User: The target is a metalloregulator ArsR/SmtB family transcription factor from Pseudonocardiaceae.

Target sequence: MRSDDAISAAGLFKALADPVRVQLVALVRQAPAGEACFCDLADEFDMPQSSLSHHLKILVTAGVLSRERRGTWSWYRIEPGPLETLESLLQPGGPFREHPEDMARRGRCD

Starting nanobody binder, numbered sequentially along the chain: DVQLVESGGGLVQAGGSLRLSCAASGFTVSDHRMYWGRQAPGKGREWVSGISRLRGKTAYASSVKGRFTISRDNAKNTLYLQMNNLKPEDTALYYCVKDDDPSGSIKKLPEPLAYWGQGTQVTVSS

The predicted pose of the binder on its target:
């Protein structure tokens, strides 16, 4: 794994290292047409709008969500690239995870 | 065509229960904020309850919290209001309401009301 790839991956994990932000990504993914306005997301949380906006800014800055202003409110969509990056890290045989077939040979330092 | 048809109202003694239904057509209930409002004779419209579109989070007016429950059945495209421990002050014409603006909130009725039913009367005797 290259140093640049590790820096990029760490940025994505940092952006997702909060229960609210994990829930926000899931809500946007599940929304009709794959997009949700700020007000839809605000319905789902009992927190000040400034706190919710801060969480969304973190996700947008990290590239996990995209933001588009439509009149009074912003609309959010999932960016597929960052999630594909996280998926590739976690796949069997990827940088973080042994392939299941390799686990049977595990048992000593190689 | 959006249609909202309320039913289940009636006359009930104080402390009793009723379940209101709102059959929706022309749209999918779970794609929209949905609401119950009520209007007593000679009074303005009052927000009673709302349910969010994304995960069905509920909100209630303080006067009904703990006694009323909003819910939806997406398979039947129907909104419900379970009303328990009814009081004379709950006497009103009850409406179901659909949002008309995705930028609204479940904690208040849309202004102006664009999509609402004719209502079902609830009368609570003391």
């Amino acid at each position: 794994m290259r140093s640049d790839d590790a820096i990029s991956a760490a940025g994505l994990f940092k952006a997702l290292a909060d229960p609210v932000r994990v829930q926000l990504v899931a809500l946007v993914r599940q929304a009709p047409a794959g997009e949700a306005c700020f007000c839809d997301l605000a319905d789902e949380f009992d927190m000040p709008q400034s706190s919710l906006s801060h969480h969304l800014k973190i996700l947008v800055t990290a590239g996990v969500l995209s933001r588009e202003r439509r009149g009074t409110w912003s609309w959010y969509r999932i960016e597929p690239g960052p999630l594909e990056t996280l998926e590739s890290l976690l796949q069997p045989g990827g940088p973080f995870r042994e392939h299941p077939e390799d686990m049977a040979r595990r048992g000593r330092c190689d | 065509d959006v249609q909202l048809v309320e039913s289940g109202g009636g006359l009930v003694q104080a402390g009793g229960s009723l379940r209101l239904s709102c059959a929706a057509s022309g749209f999918t209930v779970s794609d929209h904020r949905m609401y119950w409002g009520r209007q007593a004779p000679g009074k303005g419209r009052e927000w009673v309850s709302g349910i969010s579109r994304l995960r069905g989070k509920t909100a209630y007016a303080s006067s009904v919290k703990g006694r009323f429950t909003i819910s939806r059945d997406n398979a039947k495209n129907t909104l419900y209001l379970q009303m328990n421990n009814l009081k004379p002050e709950d006497t009103a014409l009850y409406y179901c309401v659909k949002d008309d603006d995705p930028s609204g909130s479940i904690k208040k009725l849309p202004e102006p009301l664009a999509y609402w039913g004719q209502g079902t009367q609830v009368t609570v005797s003391s």

Reply: All structures and binding effects here are computed, not measured.

User: The first design is p.Leu54Phe, in the binder's CDR2. Leu54 rests against target Leu27, Ala31, Asp40 and Glu44. What happens?

Reply: It brings a predicted loss. Phe54 keeps those contacts, reaches target Ala36 and makes a backbone hydrogen bond to Glu44, while binder Arg55 adds a bond to the Glu44 backbone. The contacts don't explain the loss, though the rigid ring may fit less comfortably than leucine.

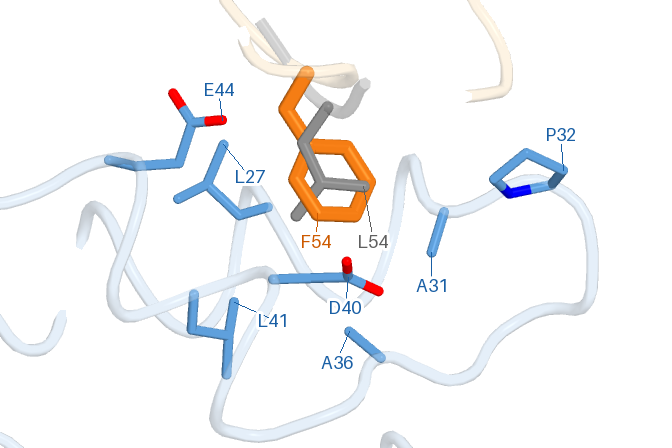
p.Leu54Phe near target Leu27, Ala31, Ala36, Asp40 and Glu44, with the old side chain gray, the new one orange and target residues blue. Only one of the repeated predictions is pictured each time, with dashes for its possible hydrogen bonds; the discussion ignores those that don't recur across predictions.

User: What about p.Arg33Ala + p.Leu54Tyr? Besides Leu54, this replaces CDR1's Arg33, which forms salt bridges with target Asp40 and Asp43 and hydrogen-bonds to the Cys39 backbone.

Reply: The predicted loss is large, and the binder has no reliable placement. Alanine cannot supply arginine's charge or hydrogen bonds, but the tyrosine may share the blame.

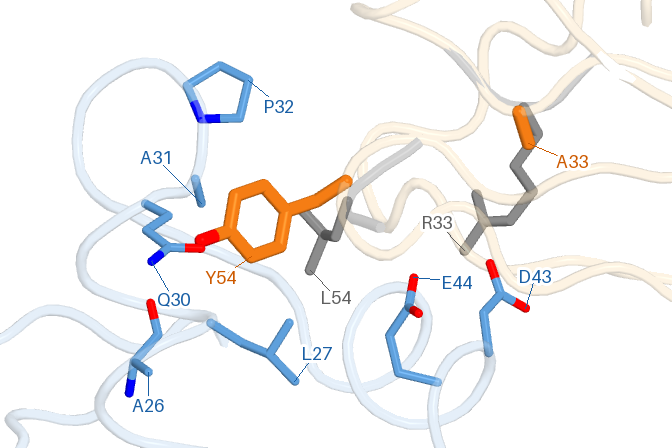
p.Arg33Ala + p.Leu54Tyr overlaid on the earlier pose, near target Leu27, Ala31, Asp43 and Glu44.

User: In CDR3, Lys107 only grazes target Asp46. How does p.Lys107Arg do?

Reply: This is a predicted gain, and the design becomes the parent sequence, the one later edits build on. Arg107 forms a salt bridge with target Asp46 and hydrogen-bonds to the backbone of Ala42, Asp43 and Phe45. The charge is unchanged, so the benefit probably comes from the broad guanidinium group, which can engage several carbonyls at a helix end.

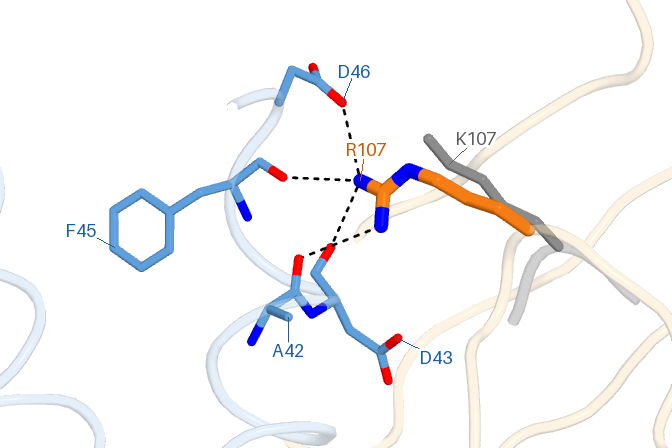
p.Lys107Arg with target Ala42, Asp43, Phe45 and Asp46.

User: Next is p.Arg55Thr + p.Lys57His, in CDR2. In the starting design, Arg55 touches target Leu27 and bonds to Glu44, while Lys57 lies against Glu44 and pairs with Asp46.

Reply: Together they give a predicted gain, and both enter the parent sequence. Thr55 and His57 each sit against target Glu44, with Thr55 hydrogen-bonding to it and His57 to Asp46. Shorter polar side chains may fit here with less flexibility to give up, though neither edit can be credited alone.

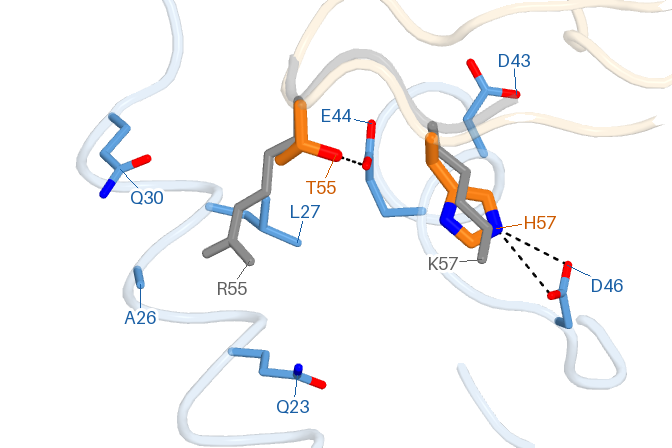
p.Arg55Thr + p.Lys57His near target Leu27, Asp43, Glu44 and Asp46.

User: Ser103 in CDR3 touches target Trp73. What does p.Ser103Leu do?

Reply: Predicted binding stays about level, so the edit is not kept. Leu103 contacts target Cys37 and Cys39 as well as Trp73. The patch evidently has room for a larger hydrophobic group, but leucine's extra contact brings no clear benefit.

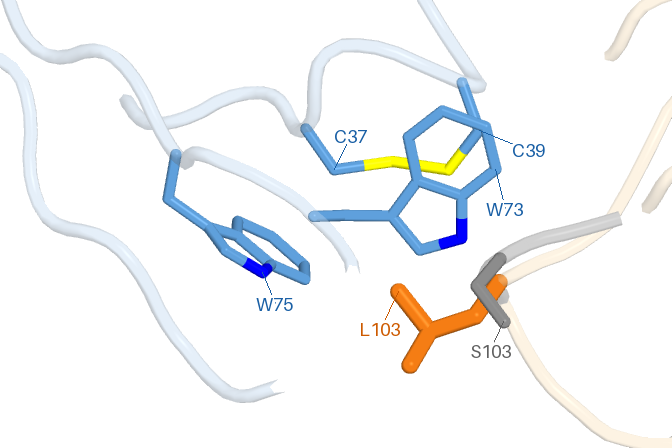
p.Ser103Leu with target Cys37, Cys39, Trp73 and Trp75.

User: And p.Pro102Ile, next door? In the parent sequence, Pro102 just brushes target Cys37, Cys39 and Asp40.

Reply: No real change is predicted, and proline stays. Ile102 makes no lasting contact with the target, which suggests this position contributes little.

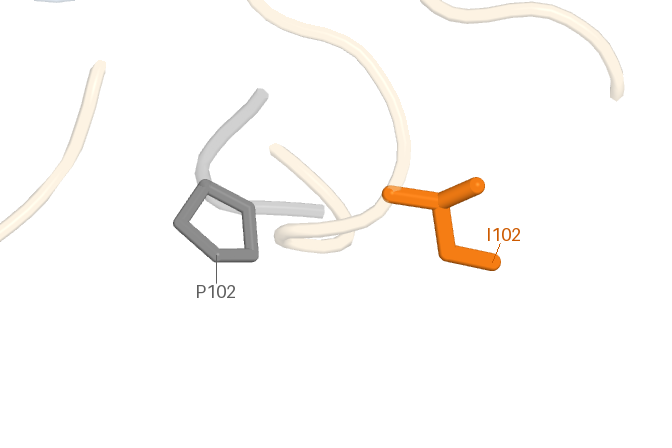
p.Pro102Ile, with the old binder overlaid on the new pose and no target residue close enough to draw.

User: What about p.Arg33His on its own? Arg33 still engages target Cys39, Asp40 and Asp43.

Reply: A large predicted loss follows, with no dependable binding pose. Histidine is shorter and mostly uncharged, so it probably cannot bridge the target's aspartates. Changing Arg33 alone is enough to undo the modelled interface.

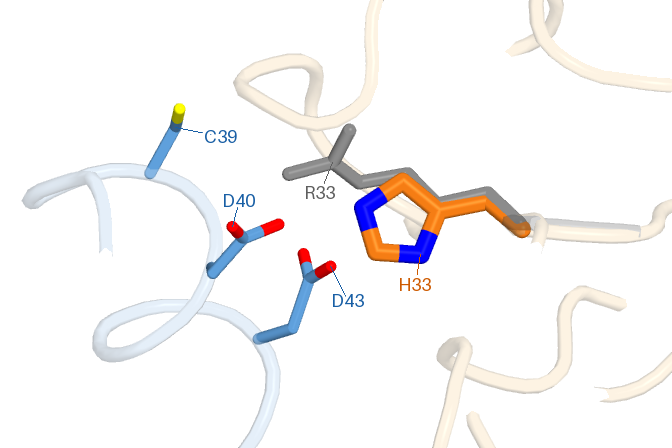
p.Arg33His overlaid on the earlier pose, with target Cys39, Asp40 and Asp43.

User: Now p.Arg53Gln + p.Gly104Arg. Arg53 in CDR2 makes a salt bridge with target Asp40, and Gly104 in CDR3 lightly touches Cys39 and Asp43.

Reply: The pair produces a predicted loss. Gln53 holds target Asp40 with a neutral hydrogen bond, while Arg104 makes only the faint contacts glycine did. The cost could lie in the missing salt bridge or in removing a glycine that lets the loop bend.

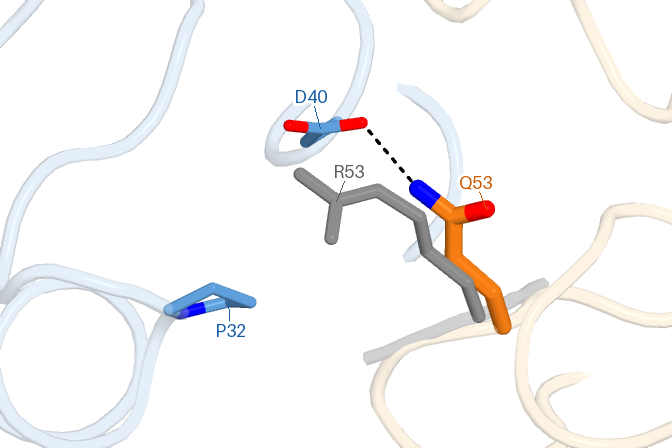
The p.Arg53Gln edit with target Pro32 and Asp40.

User: Back at Ser103, beside target Trp73, how does p.Ser103Tyr fare?

Reply: It earns a predicted gain and joins the parent sequence. Tyr103 lies against target Cys37, Cys39, Trp73 and Trp75, and hydrogen-bonds to Trp75. Leucine reached the same residues except Trp75, so an aromatic ring spanning the whole patch is the likely advantage.

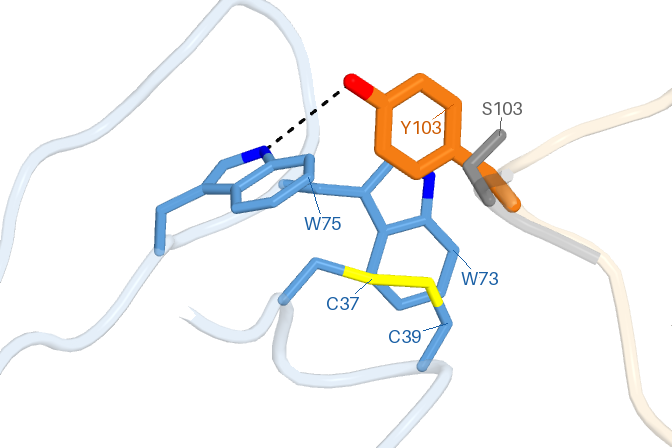
p.Ser103Tyr with target Cys37, Cys39, Trp73 and Trp75.

User: His32 in CDR1 has no consistent contact with the target. What comes of p.His32Tyr?

Reply: The prediction hardly moves, and histidine stays. Tyr32 doesn't engage the target either, so the larger ring seems to have nothing to act on.

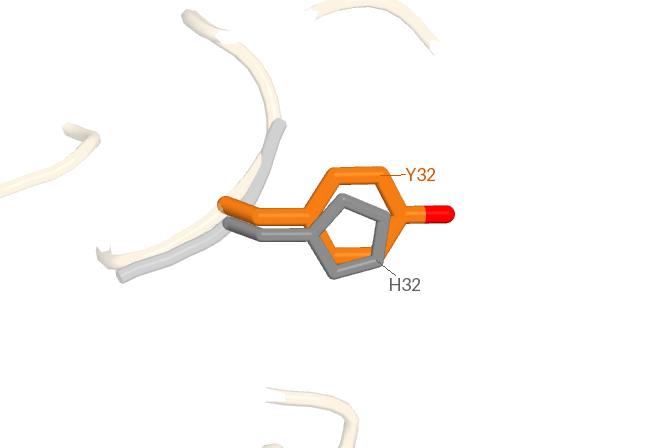
p.His32Tyr, with no target residue close enough to draw.

User: Consider p.Arg33Ser + p.Arg107Asp. Arg33 grips target Cys39, Asp40 and Asp43, while Arg107 pairs with Asp46 and bonds to the backbone of Ala42, Asp43 and Phe45.

Reply: That means a large predicted loss, with no trustworthy pose. Both positive charges disappear, and Asp107 would probably be repelled by target Asp46 and the nearby carbonyls. Each edit's share is unknown.

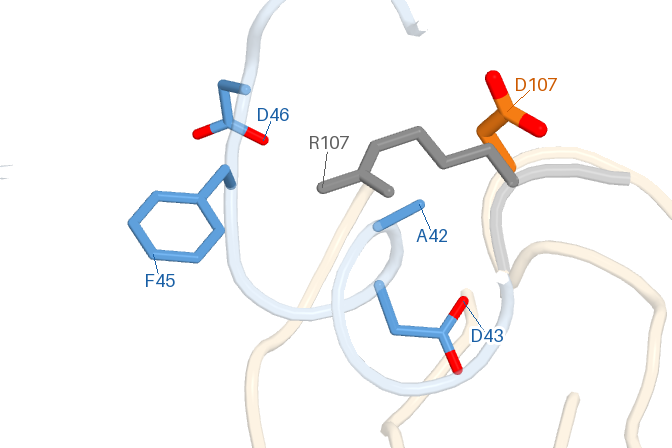
The p.Arg107Asp edit overlaid on the earlier pose, with target Ala42, Asp43, Phe45 and Asp46.

User: Ser52 in CDR2 nestles against target Asp43 and hydrogen-bonds to Glu44. What about p.Ser52Asp?

Reply: The result is a large predicted loss, and the binder's position becomes uncertain. Aspartate likely forces a negative charge and extra bulk into a tight spot between the target's carboxylates.

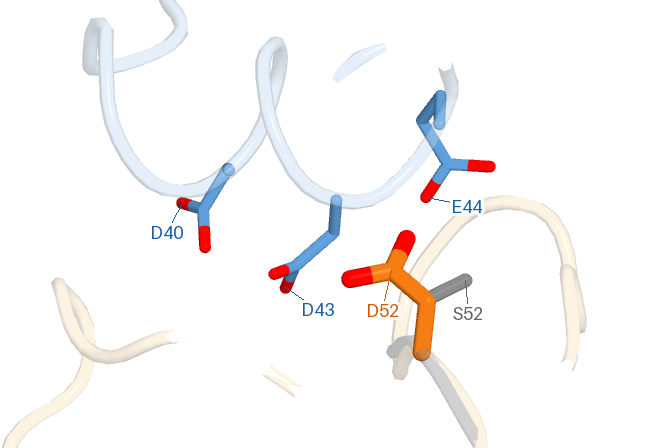
p.Ser52Asp overlaid on the earlier pose, with target Asp40, Asp43 and Glu44.

User: In the current parent sequence, His57 simply leans on target Glu44. And p.His57Tyr?

Reply: It is roughly neutral in the predictions and is not adopted. Tyr57 leans on Glu44 too, so either ring seems to serve. Elsewhere, binder Tyr103 loses its hydrogen bond to target Trp75, and Arg107 loses its packing on Asp43 and its salt bridge with Asp46, suggesting that these contacts are not essential.

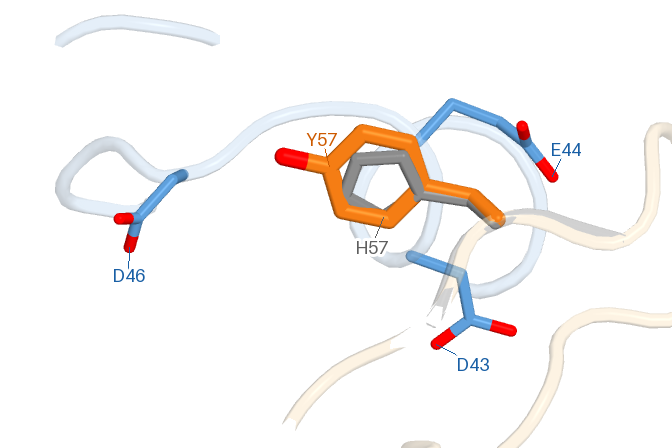
p.His57Tyr with target Asp43, Glu44 and Asp46.

User: What does p.Arg53Tyr do, given Arg53's salt bridge with target Asp40?

Reply: There is no clear predicted gain or loss, so arginine remains. Tyr53 hydrogen-bonds to target Asp40 and rests against it and Pro32. Binder Leu54 picks up contact with target Ala31, while Tyr103 drops its hydrogen bond to Trp75. Added packing may make up for the missing charge.

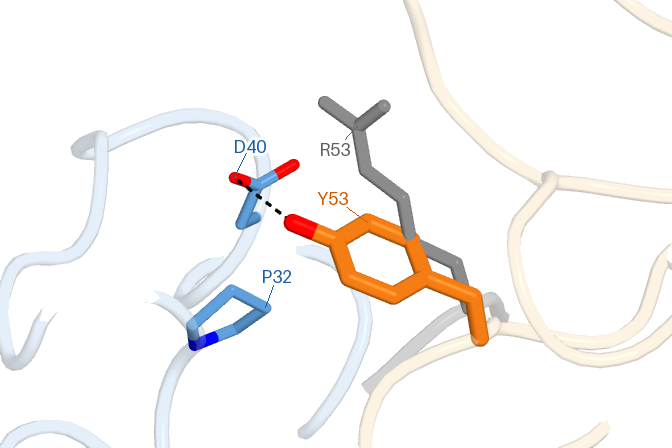
p.Arg53Tyr with target Pro32 and Asp40.

User: How about p.Ser52Ala, where serine touches target Asp43 and bonds to Glu44?

Reply: Here there is a predicted loss. Ala52 still touches target Asp43 but cannot hydrogen-bond to Glu44. Binder Leu54 and Thr55 gain backbone hydrogen bonds to Glu44, which apparently don't replace the one from serine's hydroxyl.

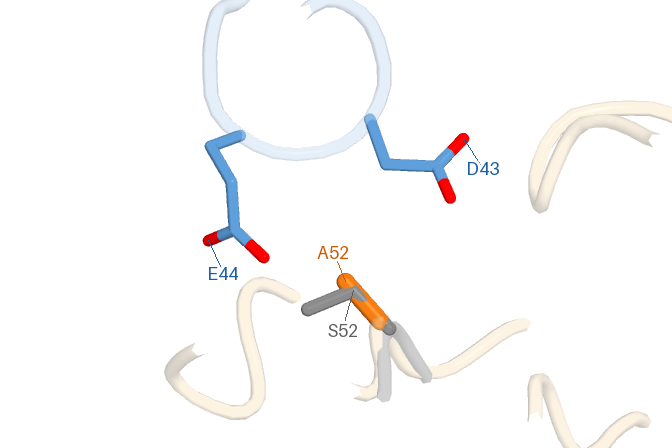
p.Ser52Ala with target Asp43 and Glu44.

User: And p.Ser52Arg, at that same spot against target Asp43 and Glu44?

Reply: It causes a large predicted loss, leaving no convincing pose. The charge complements the target, but arginine is probably too big. Taken with aspartate and alanine, this points to a site that needs a small hydrogen-bond donor.

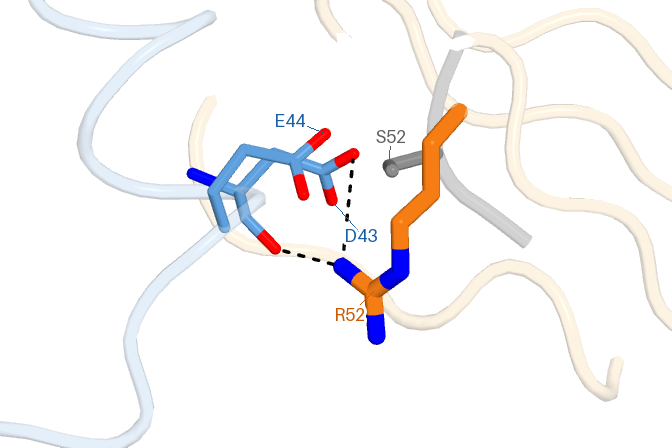
p.Ser52Arg with target Asp43 and Glu44.

User: What about p.Arg53Lys, again at the salt bridge with target Asp40?

Reply: Predicted binding is essentially unchanged, and the parent sequence stands. Lys53 forms the same salt bridge. With tyrosine also tolerated, this position seems to accept different ways of engaging target Asp40.

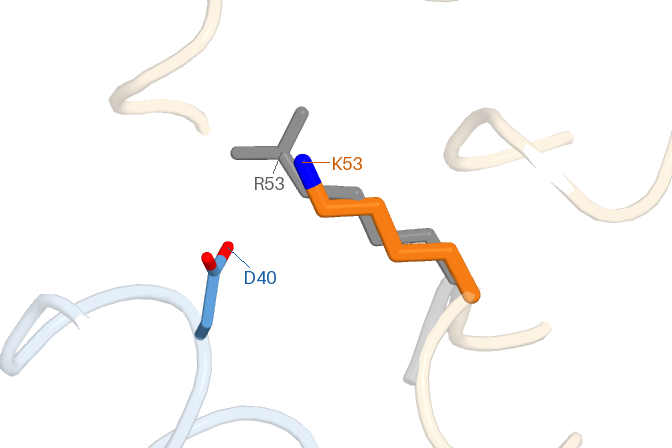
p.Arg53Lys with target Asp40.

User: Next is p.Arg33Asn + p.Ile106Gln. Arg33 binds target Cys39, Asp40 and Asp43, and Ile106 in CDR3 presses on Asp43 and hydrogen-bonds to it through its own backbone.

Reply: The predictions show a large loss and no settled pose. Asparagine lacks arginine's reach and charge, which fits every design that replaces Arg33. That leaves the effect of Gln106 unknown.

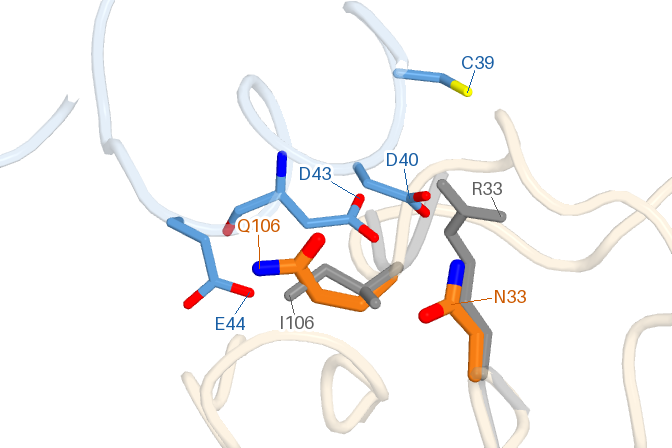
p.Arg33Asn + p.Ile106Gln overlaid on the earlier pose, with target Cys39, Asp40, Asp43 and Glu44.

User: Leu54 now rests on target Asp40 and Glu44. What happens with p.Leu54Gly?

Reply: This design shows a predicted loss. Gly54 has no stable target contact, and binder Tyr103 loses its hydrogen bond to target Trp75. Since phenylalanine also did worse, a medium-sized aliphatic side chain appears to fit best among those tried.

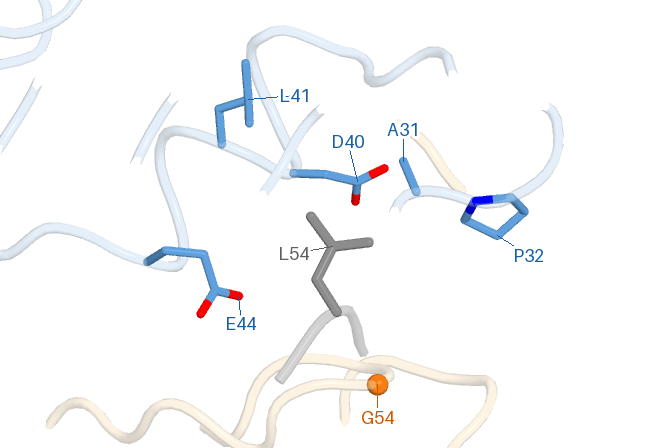
p.Leu54Gly with target Ala31, Pro32, Asp40, Leu41 and Glu44.

User: Which design is best overall, and what does this target want from a binder?

Reply: The best carries p.Arg55Thr + p.Lys57His + p.Ser103Tyr + p.Lys107Arg, a large predicted gain over the start, with a confidently modelled interface.

Final sequence: DVQLVESGGGLVQAGGSLRLSCAASGFTVSDHRMYWGRQAPGKGREWVSGISRLTGHTAYASSVKGRFTISRDNAKNTLYLQMNNLKPEDTALYYCVKDDDPYGSIRKLPEPLAYWGQGTQVTVSS

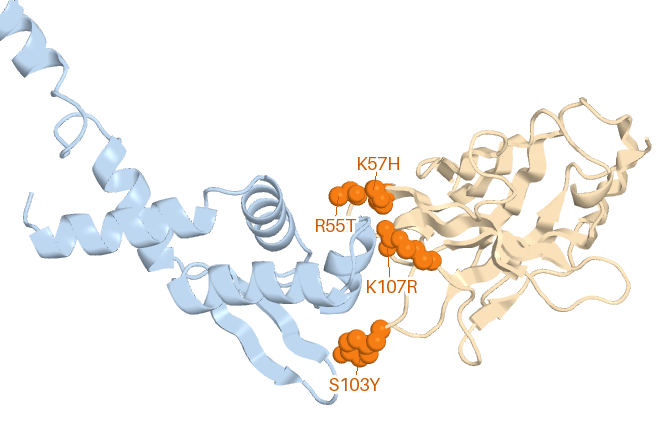
The final complex, with the target pale blue, the binder pale orange and side chains that differ from the start as orange spheres.

The predictions favor a binder built around the target's acidic stretch of Asp40, Asp43, Glu44 and Asp46. Binder Arg33 bridges the first two, and every design without it suffers a large predicted loss. Position 52 needs serine's small hydroxyl for target Glu44, and position 107 prefers arginine, which bonds to the backbone of target Ala42, Asp43 and Phe45. Beside this stretch, binder position 103 favors tyrosine covering target Cys37, Cys39, Trp73 and Trp75.

In supporting roles, the predictions favor leucine at binder position 54 and the Thr55 and His57 pair against target Glu44. Binder Ile106 contacts target Asp43 but is never edited alone. There is latitude at binder position 53 for arginine, lysine or tyrosine, and at 57 for histidine or tyrosine, while the edits at 32 and 102 make little difference.

The predictions argue against replacing binder Arg33, putting charge or bulk at 52, removing its hydroxyl, or using phenylalanine or glycine at 54. Negative charge facing the acidic stretch looks unfavorable, yet positive charge appears to help only where the side chain fits.